# Mutating a nanobody against a DnaA-like protein

A single glutamate on a helix of the target, a DnaA-like protein, accepted hydrogen bonds from the backbone of four consecutive residues of the starting nanobody. All structures and binding effects described here were predicted by computation, and none was measured.

Target sequence: MSKVEEFYRRVISIACEVCEVDPIMMFSCKREKYVDARNLVIMNLTMKGYTDTVISELTGLTRQAVNYVRNTFPSKYNRSWMLITYQQQISNELAKD

Starting nanobody: QVQLVESGGGLVRPGGSLRLSCAASGSTISDYILGWYRQAPGKQRELVARIGVIGRTKYADSVKGRFTISRDNAKNAVYLQMNSLKPEDTAVYYCNAYDYVPGVRQYWGQGTQVTVSS

Here is the predicted structure of the unmutated complex.
Amino acid sequence: MSKVEEFYRRVISIACEVCEVDPIMMFSCKREKYVDARNLVIMNLTMKGYTDTVISELTGLTRQAVNYVRNTFPSKYNRSWMLITYQQQISNELAKD
Amino acid sequence: QVQLVESGGGLVRPGGSLRLSCAASGSTISDYILGWYRQAPGKQRELVARIGVIGRTKYADSVKGRFTISRDNAKNAVYLQMNSLKPEDTAVYYCNAYDYVPGVRQYWGQGTQVTVSS
Repeated sequence: MSKVEEFYRRVISIACEVCEVDPIMMFSCKREKYVDARNLVIMNLTMKGYTDTVISELTGLTRQAVNYVRNTFPSKYNRSWMLITYQQQISNELAKD
Repeated sequence: QVQLVESGGGLVRPGGSLRLSCAASGSTISDYILGWYRQAPGKQRELVARIGVIGRTKYADSVKGRFTISRDNAKNAVYLQMNSLKPEDTAVYYCNAYDYVPGVRQYWGQGTQVTVSS
């Protein structure tokens, strides 16, 4: 099991818990709550320095979908105190390593 | 691969208590979402309790206030404390772990029988 996969598992599990989404439906539900949770995961992987190709392989999303999120989600994130608060919780948990 | 082995089941009278244990091997479970499910004869498997990486919990309505899930990452284990047991709690109890690499995958134990009877 690679260090990339270990980091991804930690990020997505924390994000799932923080955002209060059903773990079974994390990648299948199209509701905004689930979309936001997945996009926070992508944002954290991007901040770790992973490429769109690596993120695509980890998540099962297309490279195009990953690139779209990278380019569009920051605007939504910066306008949402809820998403900023969720990210603060995620970052705090990631730091406890 | 994560392997899960449940223990602590048995026969108990109504109003009694049991503590189920689930030992994990093959990988550390610190980054896994963990849970307990149960299946009674003729019924579908249902969620009993779930605990996240941070430690937040979720319970089925039928067990709230009576059951407590906990995890011990140092012992690579998850537990279910079951108090005020009722005949309706009779089932095979399964330990469960969620893994997102690659995709969503669940690992299951073999199950432990809990029987609540006079």

That glutamate was E17. Numbering runs sequentially along each chain and follows no antibody scheme. Each variant was built from the best design so far, called the reference, and compared with it.

## V53H+Y100F

In CDR2, V53 lay against target S13 and I14, its backbone bonded to E17. In CDR3, Y100 touched target I12, P23 and M26 and hydrogen-bonded to the P23 backbone. In this mutant, predicted binding was greatly diminished.

H53 reached target R10, F100 lacked the P23 bond and M26 contact, and binder D31 lost its bond to S13. The larger histidine may have crowded the helix, but the two effects were not separated.

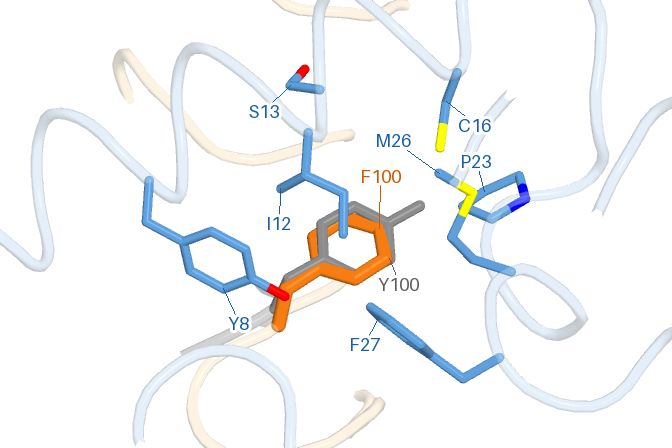
Y100F is shown with the old side chain gray, the new one orange, and target residues including I12, P23 and M26 blue. Only one of the repeated predictions is pictured each time, with dashes for its possible hydrogen bonds; the discussion ignores those that don't recur across predictions.

## Y32K+G52R

Y32 in CDR1 rested on target R9, while G52 in CDR2 grazed E17. In short, binding was likely worse.

R52 formed a salt bridge with E17, but K32 had no stable partner, the pose shifted, and binder D31 let go of R10 and S13. The new ion pair apparently could not repay the losses in CDR1.

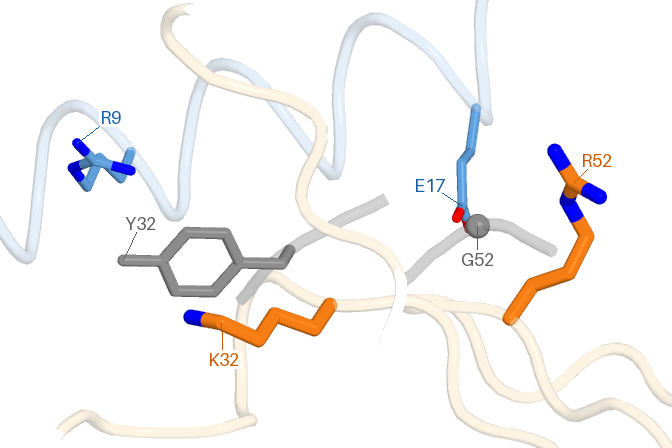
Y32K and G52R are shown with target R9 and E17.

## G55P+V101I

G55 in CDR2 bonded to target E17 through its backbone, and V101 in CDR3 touched target E5, Y8 and R9. Relative to the reference, the variant was predicted to bind better, and both mutations were kept.

P55, lacking an amide hydrogen, only brushed E17, while I101 lay against E5 and Y8. Binder R50 gained a salt bridge to D22, and Y100 traded its P23 bond for one from its backbone to Y8. Proline may have stiffened the loop, or isoleucine may have filled its space better.

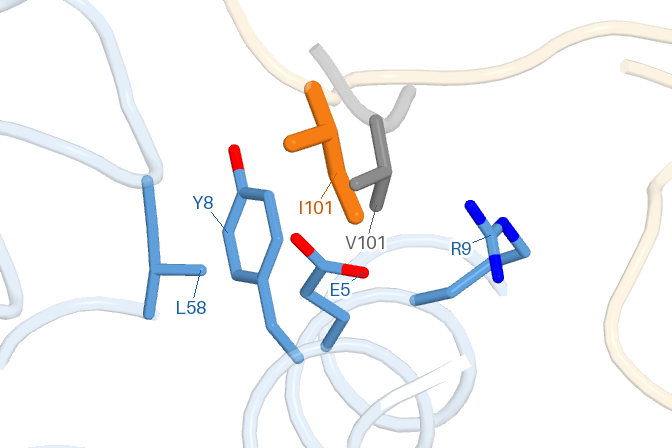
V101I is shown with target E5, Y8, R9 and L58.

## V53Y+I101D

Binder V53 sat against target S13 and I14, and I101 against E5 and Y8. The computed verdict was strongly detrimental.

No reliable pose emerged. Tyrosine may have been too bulky, and aspartate may have been repelled by E5.

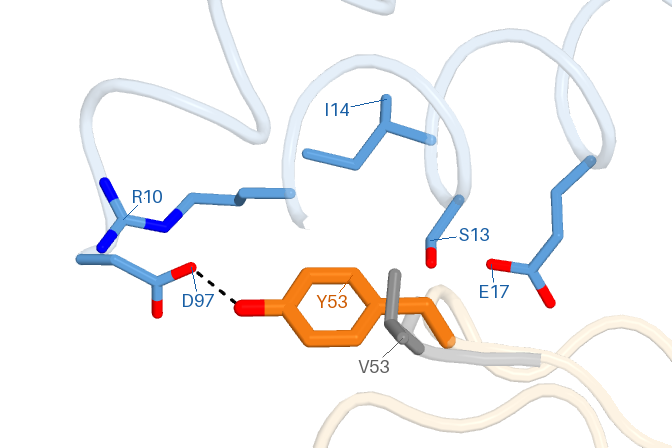
V53Y is shown with target R10, S13, I14 and E17.

## Q106L

Q106 in CDR3 leaned on target I24. Predicted binding was preserved in the mutant, and the reference stayed.

L106 made no lasting contact, and the salt bridge from binder R50 to D22 disappeared, suggesting that neither interaction contributed much.

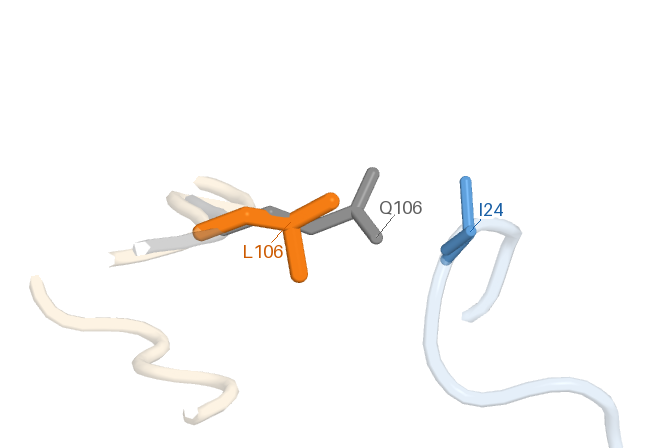
Q106L is shown with target I24.

## D99Y+V104A

In CDR3, D99 formed a salt bridge with target R9, and V104 touched I24. The short version was a prediction of much worse binding.

Y99 found no steady partner, and A104 only skimmed P23 and I24. Binder R50 lost D22 and P23, and Y100 lost its bond to Y8. Removing the charge pair, shrinking the nonpolar contact, or both may have loosened the loop.

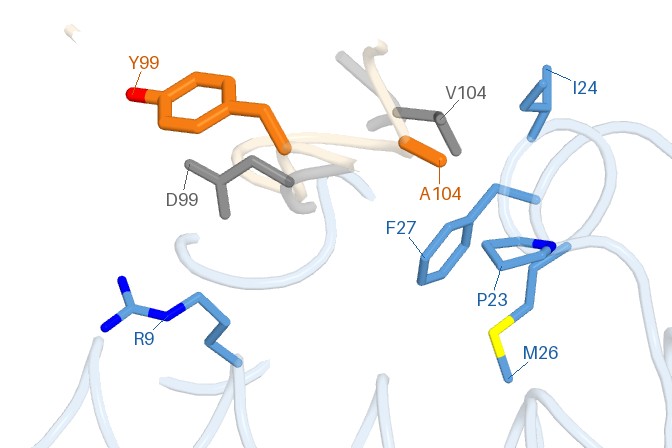
D99Y and V104A are shown with target R9, P23 and I24.

## Y32W+I54R

Binder Y32 rested on target R9. I54 in CDR2 lay against target E17 and E93, its backbone bonded to E17. Compared with the reference, this variant was expected to bind far worse.

The complex could not be modelled with confidence, so contacts offered no explanation. Two nearby glutamates had evidently not guaranteed a gain from adding arginine.

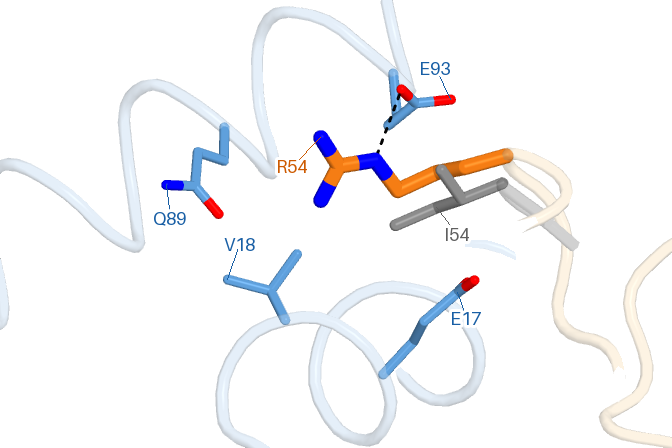
I54R is shown with target E17, V18, Q89 and E93.

## I54Y

Here binder I54, beside target E17 and E93, changed alone. The mutation was computed to be strongly detrimental.

Again there was no dependable pose. The position probably suited isoleucine's compact, branched shape, which could also account for the preceding result.

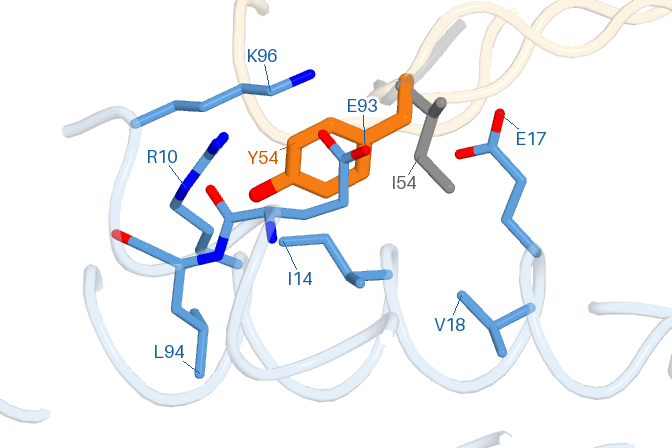
I54Y is shown laid onto the earlier design's pose, with target I14, E17, V18 and E93.

## Y32R

The ring of binder Y32 lay against target R9. The mutant's modelled binding was about unchanged, and it was not carried forward.

R32 put a positive charge near R9, and binder R56 stopped packing against E17. Flexible side chains and surrounding water may have softened the repulsion.

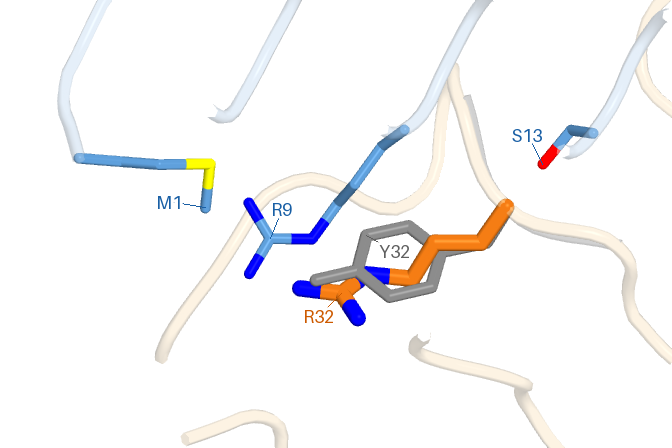
Y32R is shown with target M1, R9 and S13.

## D31N+P102T

D31 in CDR1 touched target R9, formed a salt bridge with R10 and bonded through its backbone to S13. P102 in CDR3 hardly reached target residues E57 to G60. In brief, predicted binding improved, and this became the reference.

N31 hydrogen-bonded to E6 and R10 while keeping S13. T102 bonded to the backbones of E57 and L58, binder G103 to that of T59, and Y100 again to that of P23. Threonine offers a hydroxyl and an amide hydrogen that proline lacks, which plausibly helped, though either mutation could have supplied the gain.

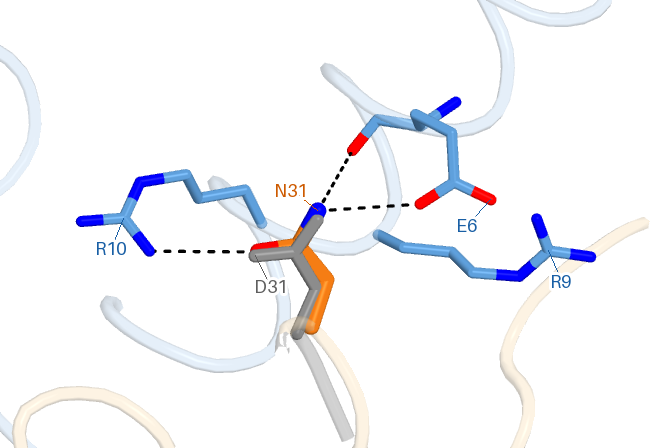
D31N is shown with target E6, R9 and R10.

## N31W+I54P

Binder N31 bonded to target E6, R10 and S13, and the I54 backbone to E17. Against the reference, the variant was predicted to bind far worse.

No trustworthy pose was found. Proline cannot donate the backbone bond to E17, and tryptophan could hardly reproduce asparagine's bonds, so either may have been responsible.

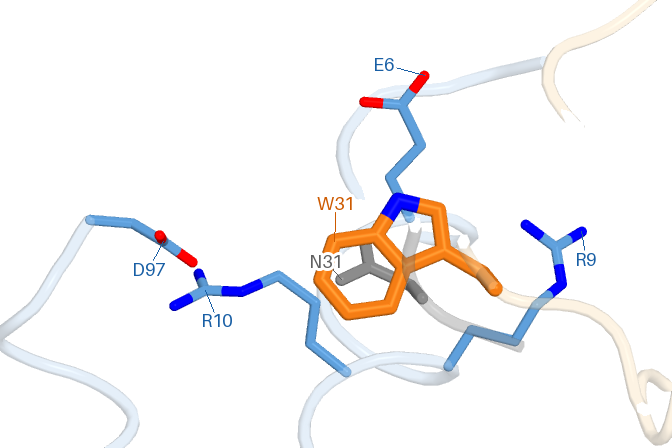
N31W is shown with target E6, R9 and R10.

## Y100F

Binder Y100 sat among target Y8, I12, P23 and M26, its hydroxyl bonded to the P23 backbone. The computed verdict was beneficial, and the mutation was kept.

F100 retained that packing and its backbone bond to Y8, and added C16. This largely nonpolar pocket seemed to prefer a ring without the hydroxyl. That cast suspicion on V53H in the first variant, although the background had since changed.

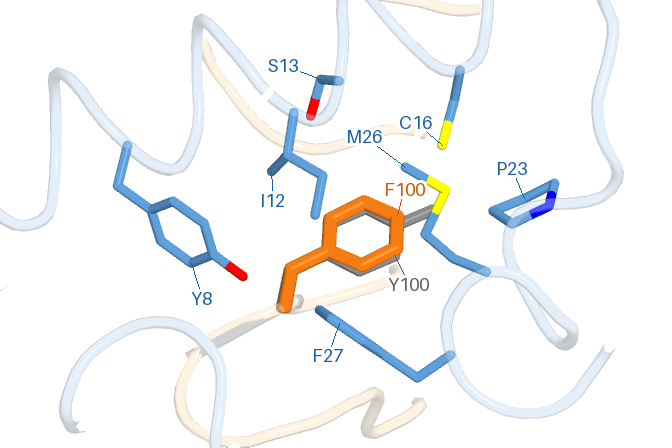
Y100F is shown with target Y8, I12, C16, P23 and M26.

## I101R

Binder I101 lay across target E5, Y8 and R9. Predicted binding was diminished in the mutant.

R101 formed a salt bridge with E5 but gave up the packing. Binder Y32 lost a hydrogen bond to R9, and R56 one to the E17 backbone. Nonpolar contact appeared to be worth more here than a charge pair.

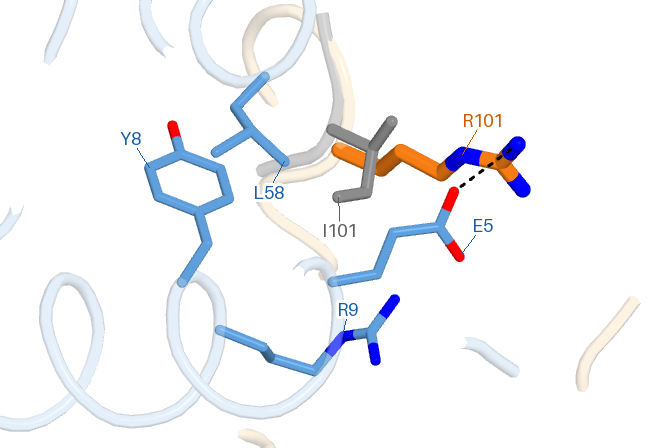
I101R is shown with target E5, Y8, R9 and L58.

## T102P+G103K

Binder T102 and G103 bonded to the target backbone from E57 to T59. The short version was likely no change in binding, so the reference stood.

P102 lost both bonds, while K103 kept the one to T59 and added contacts with target F27 and G60. Either lysine compensated, or threonine's bonds mattered less than they appeared to.

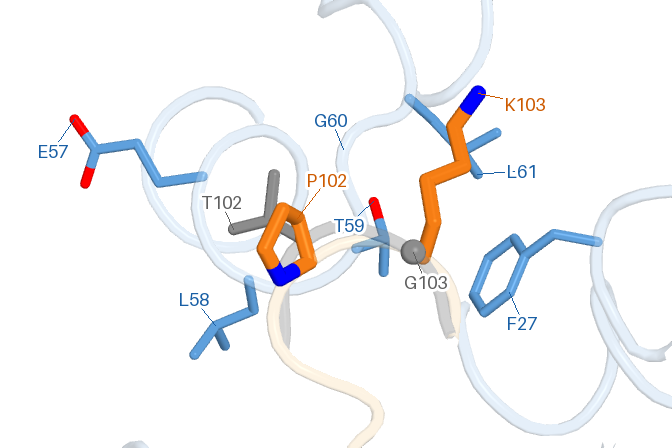
T102P and G103K are shown with target F27 and E57 through L61.

## F100L

Binder F100 filled the pocket formed by target Y8, I12, C16, P23 and M26. Relative to the reference, much weaker binding was predicted.

L100 touched I12, S13, C16 and P23 but lost Y8 and M26, and binder Y32, I33 and T102 each lost an interaction. The pocket probably needed the size and flat shape of a ring as well as its hydrophobicity.

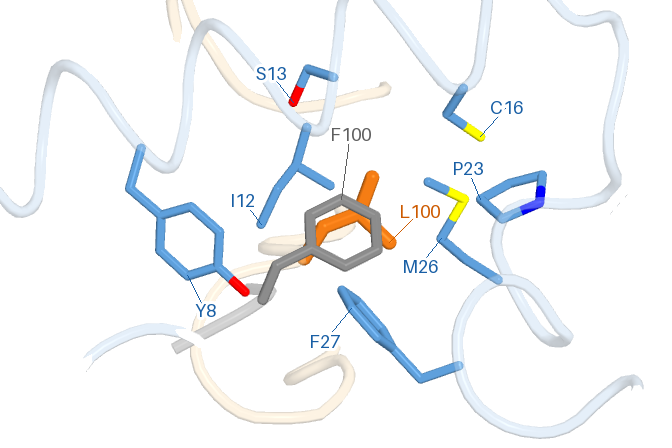
F100L is shown with target Y8, I12, C16, P23 and M26.

## G103N+V104L

The backbone of binder G103 paired with target T59, and V104 rested on I24. The pair was computed to be strongly detrimental.

The pose was too uncertain to interpret. Because position 103 had accepted lysine, while both variants altering V104 fared badly, leucine was the likelier cause, though it was never tested alone.

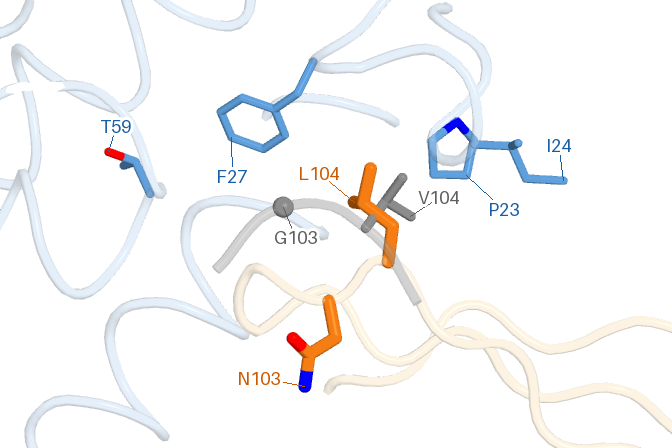
G103N and V104L are shown with target P23, I24, F27 and T59.

## D31N+G55P+Y100F+V101I+P102T

The best design carried these five mutations. It had a confidently modelled interface and was predicted to bind far better than the start.

Final nanobody: QVQLVESGGGLVRPGGSLRLSCAASGSTISNYILGWYRQAPGKQRELVARIGVIPRTKYADSVKGRFTISRDNAKNAVYLQMNSLKPEDTAVYYCNAYDFITGVRQYWGQGTQVTVSS

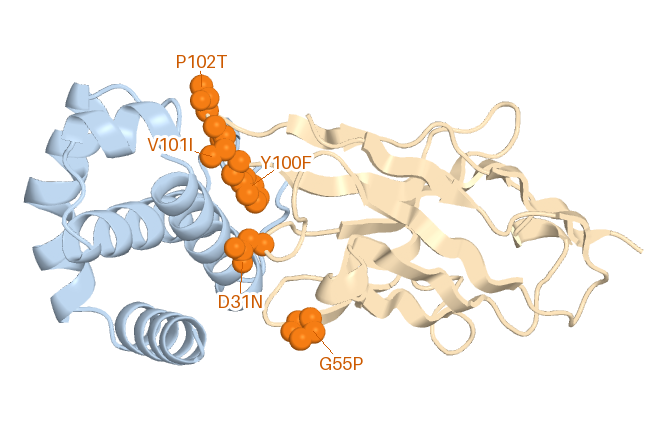
The whole final complex is shown with the target pale blue, the binder pale orange, and side chains that differ from the start as orange spheres.

## What the predictions favored

The clearest preferences came from single mutations in the binder: phenylalanine at 100 for the nonpolar pocket, isoleucine over arginine at 101 against target E5 and Y8, and isoleucine over tyrosine at 54, where the CDR2 backbone held E17.

Paired mutations gave weaker support for valines at 53 and 104, proline at 55, aspartate at 99 facing target R9, and small, neutral hydrogen-bonding residues at 31 and 102. Positions 32 and 106 each tolerated a substitution.

The predictions argued against adding bulk at 53 or 54, removing the ring at 100, and gaining a salt bridge at the cost of existing packing.